The target is an ACT domain-containing protein: MAESFTTCLKWHGSLEVGQQLAGLIPEGINSKIVEGDSAEDETMVTLVIDVEAESLEELRIIVDDLLTLFSDQDE

The starting minibinder is: SLEKLFEREARKIFREFEEGVEEALKLVPEKLREELRKEWYSLTEDLVKIRPKSEEAVREGLDIHRRIMAYNFRFQMRKIRRIIRELNN

Predicted structure:
Amino acid sequence: MAESFTTCLKWHGSLEVGQQLAGLIPEGINSKIVEGDSAEDETMVTLVIDVEAESLEELRIIVDDLLTLFSDQDE
Amino acid sequence: SLEKLFEREARKIFREFEEGVEEALKLVPEKLREELRKEWYSLTEDLVKIRPKSEEAVREGLDIHRRIMAYNFRFQMRKIRRIIRELNN
Repeated sequence: MAESFTTCLKWHGSLEVGQQLAGLIPEGINSKIVEGDSAEDETMVTLVIDVEAESLEELRIIVDDLLTLFSDQDE
Repeated sequence: SLEKLFEREARKIFREFEEGVEEALKLVPEKLREELRKEWYSLTEDLVKIRPKSEEAVREGLDIHRRIMAYNFRFQMRKIRRIIRELNN
């Protein structure tokens, strides 16, 4: 397929919240938690989510769902 | 090419939000600015990659890119404002 559509969403925050978010991500979407680069806070992590879609419509739906998930945590 | 058009317009969107982050960082103690700046760049690095075959695909891809940037910007601004509020109290 000549078209491919990807994005890499990252979320920074506490390990506890990051683990909760990772558990809510649909299993077909690749995600991982990476220790933060912050020298001052070893409890901060980055949740990295790699999204690959076959269409822009699919990518938009996945992105919108993930951003809603993040917003629900951020209040 | 359409791919270059997307990349150019996405860079303009990034700069627009980056200017807002830098203005807000002026209100934060200098020692915290670099950490907050690194977090912002990490959130926005390599966001959206597409190989569009039409101008409509470019426009839709840019809309998705802008939505993600807006979320990241809102998150960063809330964090910065919280820091400023706590330092003033």

All structures here, and all verdicts on whether binding rises, falls or holds, are computed rather than measured.

What does L43I/D46L/G61N do to the binder? L43 rests against target K10 and H12, while D46 and G61 graze target C8 and L56. The substitutions are predicted to diminish binding sharply, leaving no reliable model of the complex. Branched isoleucine or a side chain added at G61 may fit poorly, but neither is tested alone.

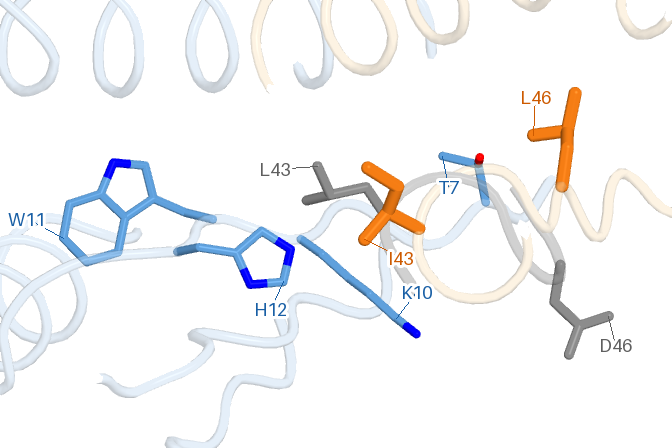
L43I and D46L near target K10, W11 and H12, with old side chains gray, new ones orange and target residues blue. These views use one predicted model apiece and draw its polar contacts as dashes; the text follows the consensus of the predictions, so the two can differ.

How does D46H/F75R fare? Binder D46 only brushes target C8, and F75, on the third helix, brushes target H12 and D74. The pair is predicted to boost binding, and this becomes the working design. H46 stays peripheral, but R75 lies against target W11, hydrogen-bonds to the H12 backbone and forms a salt bridge with D74. A long, positive side chain plausibly suits this aromatic and acidic patch.

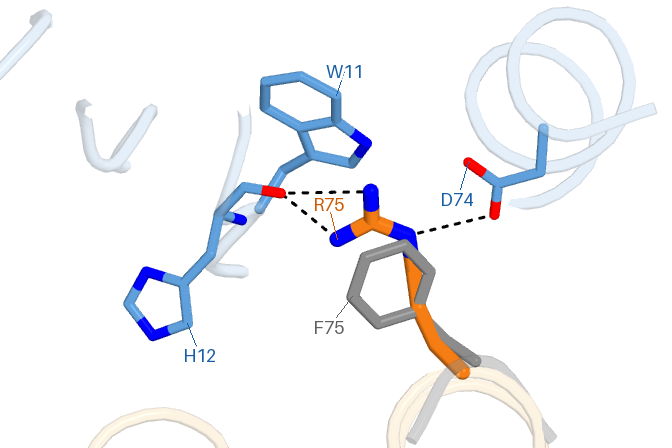
F75R beside target W11, H12 and D74.

What about K49H/Y71W/R74T? Binder K49 pairs backbones with target T6, Y71 covers target L67 and F70 while hydrogen-bonding to D74, and R74 hydrogen-bonds to target S71. This design is expected to hurt binding. H49 keeps the backbone pairing and W71 reaches target W11, but the bonds to D74 and S71 disappear, which may outweigh the added aromatic contact.

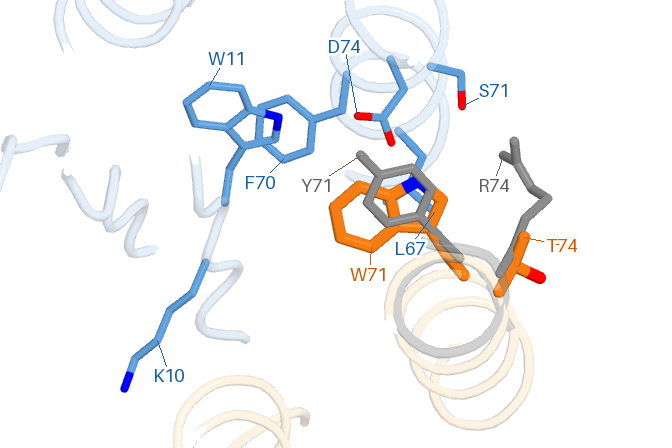
Y71W and R74T near target W11, L67, F70, S71 and D74.

Can the binder take L43F/E45D/V48K/K53A? L43 meets target K10 and H12, E45 pairs with K10, V48 skims target T6 and T7, and K53 touches target E3. Binding is predicted to weaken greatly. F43 and D45 keep their partners, but K48 and A53 have none. Binder L47 loses its backbone bonds to target T7 and C8, and I50 leaves target F5, suggesting that the loop shifts along the target's strand.

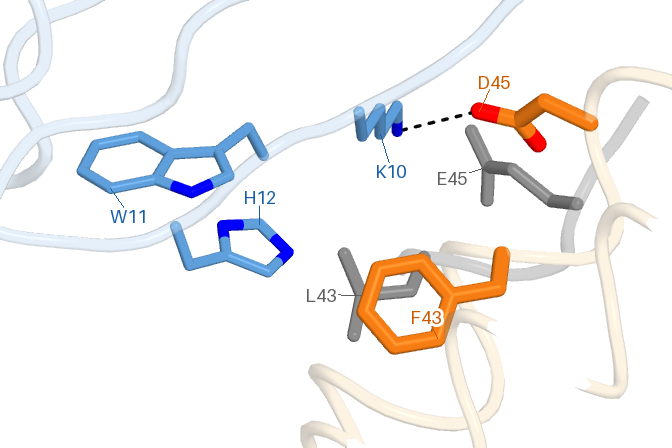
L43F and E45D beside target K10, W11 and H12.

Does K4R/N72H matter? Binder K4 has no lasting target partner, and N72 lightly touches target K10. The substitutions are predicted to strengthen binding and join the working design. H72 grazes target L9 and K10, and binder R51 gains a backbone bond to target S4. Such modest changes do not clearly explain the gain.

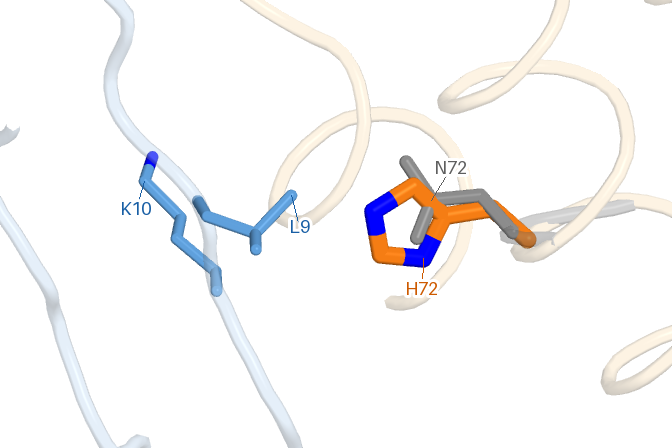
N72H next to target L9 and K10.

What happens with Y41R/L47I? Binder Y41 is off the interface, while L47 hydrogen-bonds to the backbone of target T7 and C8. Predicted binding is essentially unchanged, so the working design stays. I47 makes the same bonds, as might be expected of contacts that rely on the main chain.

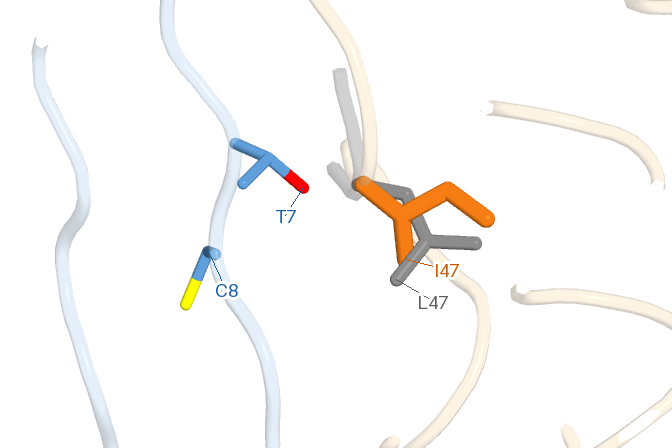
L47I alongside target T7 and C8.

What comes of swapping acids in E60D/D63E? Both binder residues form salt bridges with target R60, and E60 also leans on target L56. The swap is expected to neither help nor hurt, and is not kept. Both bridges vanish and D60 hardly reaches L56, so these probably exposed charge pairs seem to contribute little.

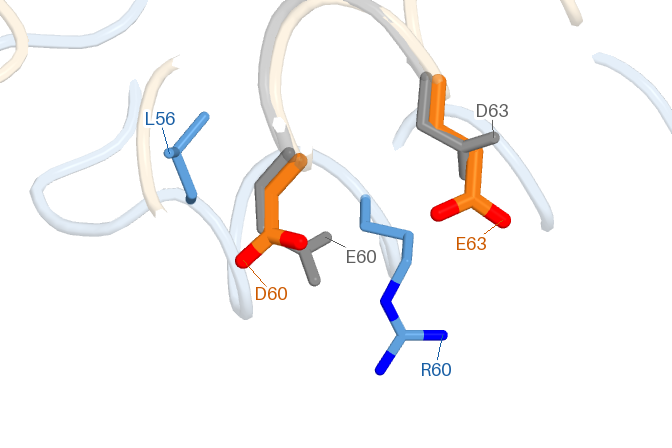
E60D and D63E near target L56 and R60.

How about K53L/R75M? Binder K53 hydrogen-bonds to the backbone of target E3, and R75 engages target W11, H12 and D74. Binding is predicted to hold about level, and the working design stands. L53 lets go, and M75 retains only contact with D74. Binder P52 now meets target E3 and R78 bonds to the D74 backbone, perhaps compensating.

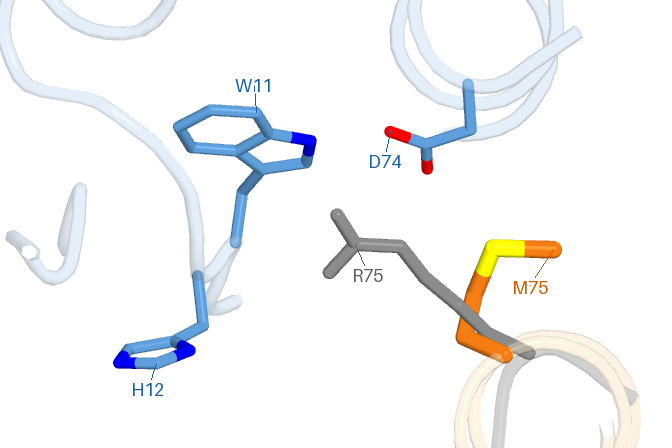
R75M beside target W11, H12 and D74.

Where does K12E/I50M/E60Q lead? Binder K12 is away from the target, I50 sits against target F5, and E60 contacts target L56 and R60. Predicted binding hardly moves, and nothing is carried forward. M50 spans both F5 and L56, while Q60 keeps L56 but gives up the salt bridge. The changes may offset one another or simply be small.

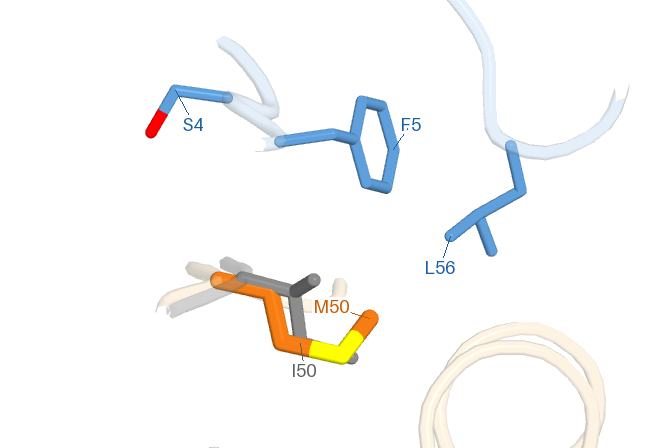
I50M near target S4, F5 and L56.

What is the effect of the hydrophobic set V48I/E60M/R75L? Binder V48 skims target T6 and T7, E60 meets target L56 and R60, and R75 spans target W11, H12 and D74. The set is predicted to diminish binding substantially. I48 gains contact with target T7 and L59, and M60 touches L56 and E57, but L75 keeps only D74, without the salt bridge. Since methionine was tolerated at 75, losing arginine is unlikely to be the whole story; the larger I48 may also displace the loop.

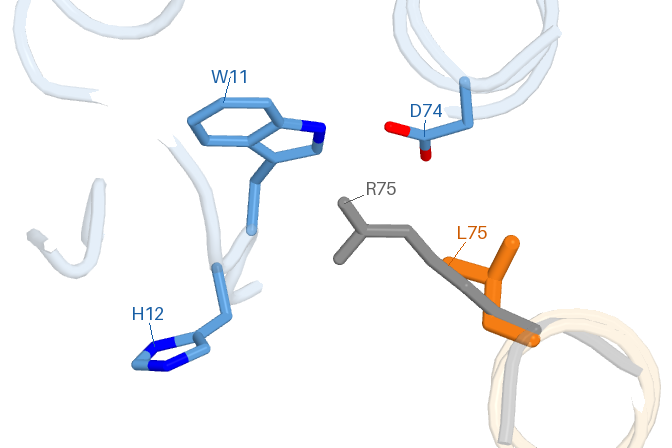
R75L beside target W11, H12 and D74.

How do rings fare in E60Y/R75H? Binder E60 pairs with target R60, and R75 with target D74. This combination is expected to hurt binding. Y60 spreads over target L56, E57 and R60, while H75 hydrogen-bonds to D74 but no longer holds W11 or H12. Histidine's shorter reach is a possible cause.

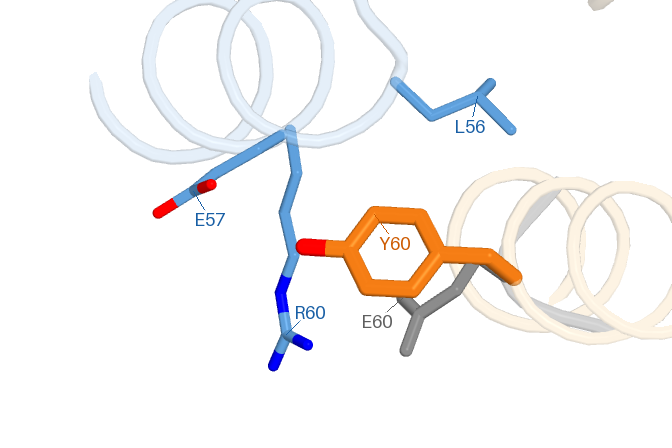
E60Y against target L56, E57 and R60.

And if R75H comes as E39N/R75H? Binder E39 just brushes target H12, whose backbone R75 binds. The pair is predicted to weaken binding. N39 remains as marginal as E39, and H75 only grazes H12 and D74. With R75H common to both designs, suspicion falls on histidine, though it is never tested alone.

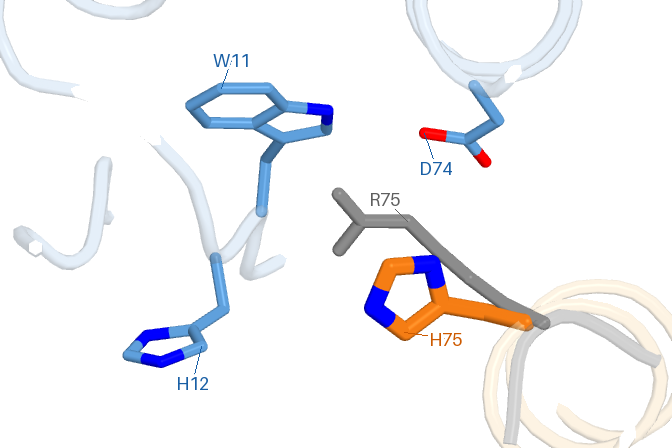
R75H near target W11, H12 and D74.

What follows from I50V/A57E/I64L/R75V? Binder I50 touches target F5, A57 grazes target L56, I64 nestles among target L59, R60 and V63, and R75 bridges to target D74. Binding is predicted to diminish. V50 and L64 keep their partners and E57 stays marginal, but V75 scarcely reaches D74. The short, uncharged valine at 75 is a likely contributor.

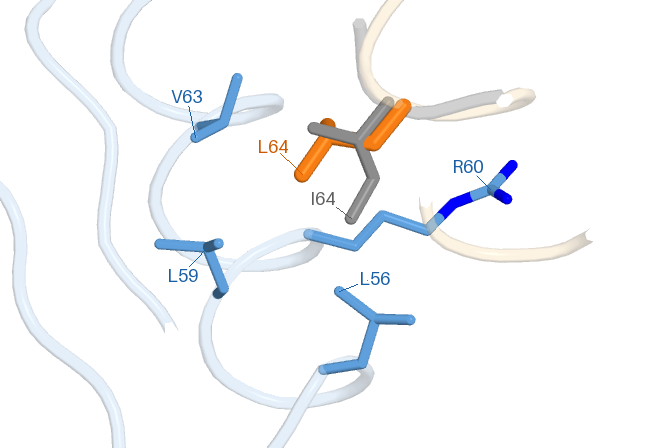
I64L among target L56, L59, R60 and V63.

What does F14K/V28L/S42D/E60Q bring? Binder F14 and V28 lie off the interface, S42 makes a backbone hydrogen bond with target K10, and E60 meets target L56 and R60. These substitutions are expected to help binding and enter the working design. D42 keeps that bond and takes over the salt bridge to K10 from binder E45, while Q60 retains L56. An acid may be well placed here, though the distant substitutions could also contribute through the binder's fold.

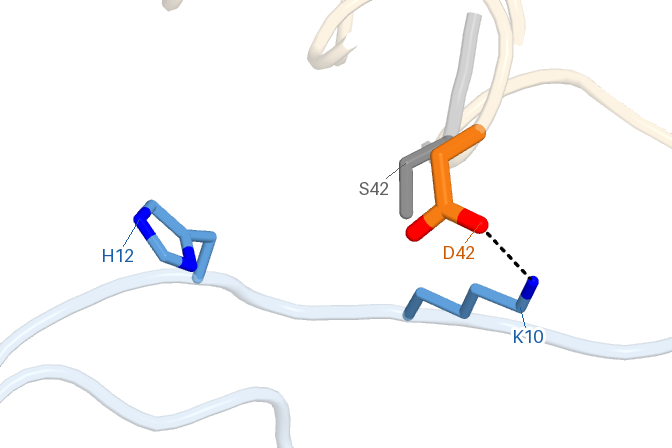
S42D beside target K10 and H12.

How does I50M/H65Q/I83E compare? Binder I50 contacts target F5, whereas H65 and I83 have no lasting target partners. The design is predicted to strengthen binding, and all three substitutions are kept. M50 reaches target F5 and L56, binder I64 gains L56, H46 settles against target C8 and E45 regains target K10, although L47 loses its backbone bonds. Fuller hydrophobic contact may help, but I50M also appeared in a neutral design, so it cannot take sole credit.

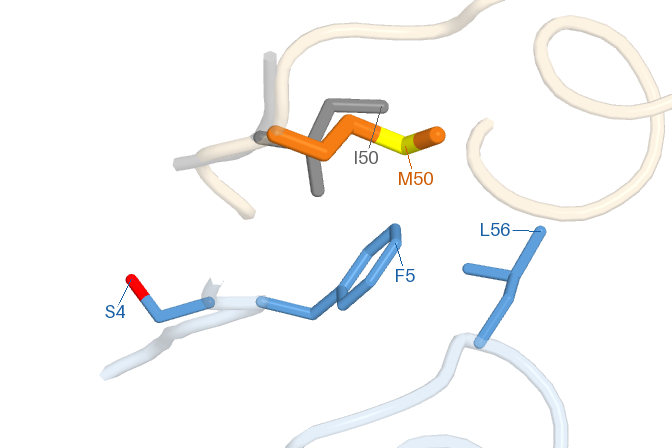
I50M near target S4, F5 and L56.

What results from R51Q/G61A/D63N/I64R? Binder R51 has no stable partner at this stage, G61 skims target L56, D63 pairs with target R60, and I64 sits among target L56, L59, R60 and V63. Binding is predicted to weaken drastically, and no dependable bound arrangement emerges. Arginine at 64 would probably push a positive charge into a hydrophobic patch beside R60. Crowding at 61 is also possible, since both designs replacing that glycine lose a reliable complex.

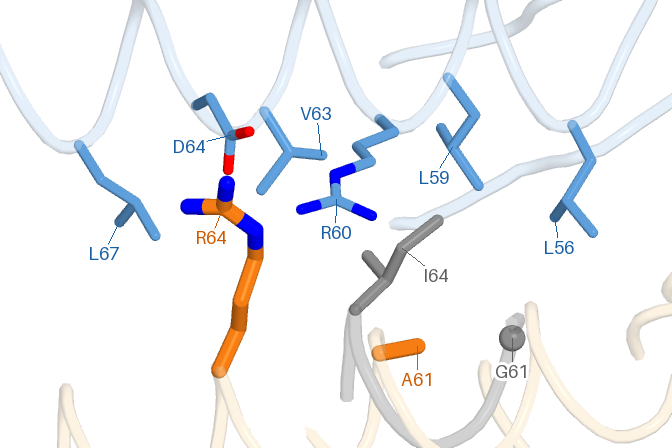
I64R and G61A laid onto the earlier design's pose, near target L56, L59, R60 and V63.

The best design overall is the one completed by I50M/H65Q/I83E, which also carries D46H/F75R, K4R/N72H and F14K/V28L/S42D/E60Q. It is predicted to bind far more strongly than the starting design, with a confidently modelled interface.

Its sequence is: SLERLFEREARKIKREFEEGVEEALKLLPEKLREELRKEWYDLTEHLVKMRPKSEEAVRQGLDIQRRIMAYHFRRQMRKIRREIRELNN

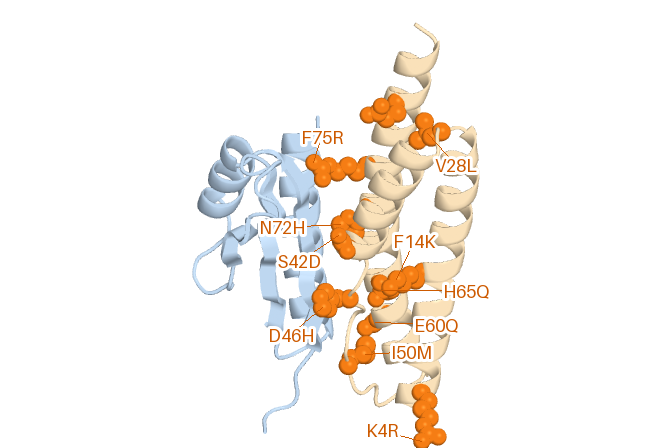
The whole final complex, with the target pale blue, the binder pale orange and side chains that differ from the start as orange spheres.

For this target, the predictions favor a hydrophobic center: binder M50 against target F5 and L56, and I64 and I68 over the surface formed by target L9, L56, L59 and V63. Along the target's strand, they favor backbone bonds from binder positions 42 and 49, with L43 against target K10, W11 and H12, and acids at 42 and 45 near K10. Around target D74, they favor binder Y71, which combines aromatic contact with a hydrogen bond, and a long side chain at 75, preferably arginine. Salt bridges to target R60 appear dispensable.

The predictions argue against charge at binder position 64, shorter side chains such as histidine, leucine or valine at 75, and replacing L43, V48, G61 or Y71. Each of those substitutions came with others, so these cautions remain inferences.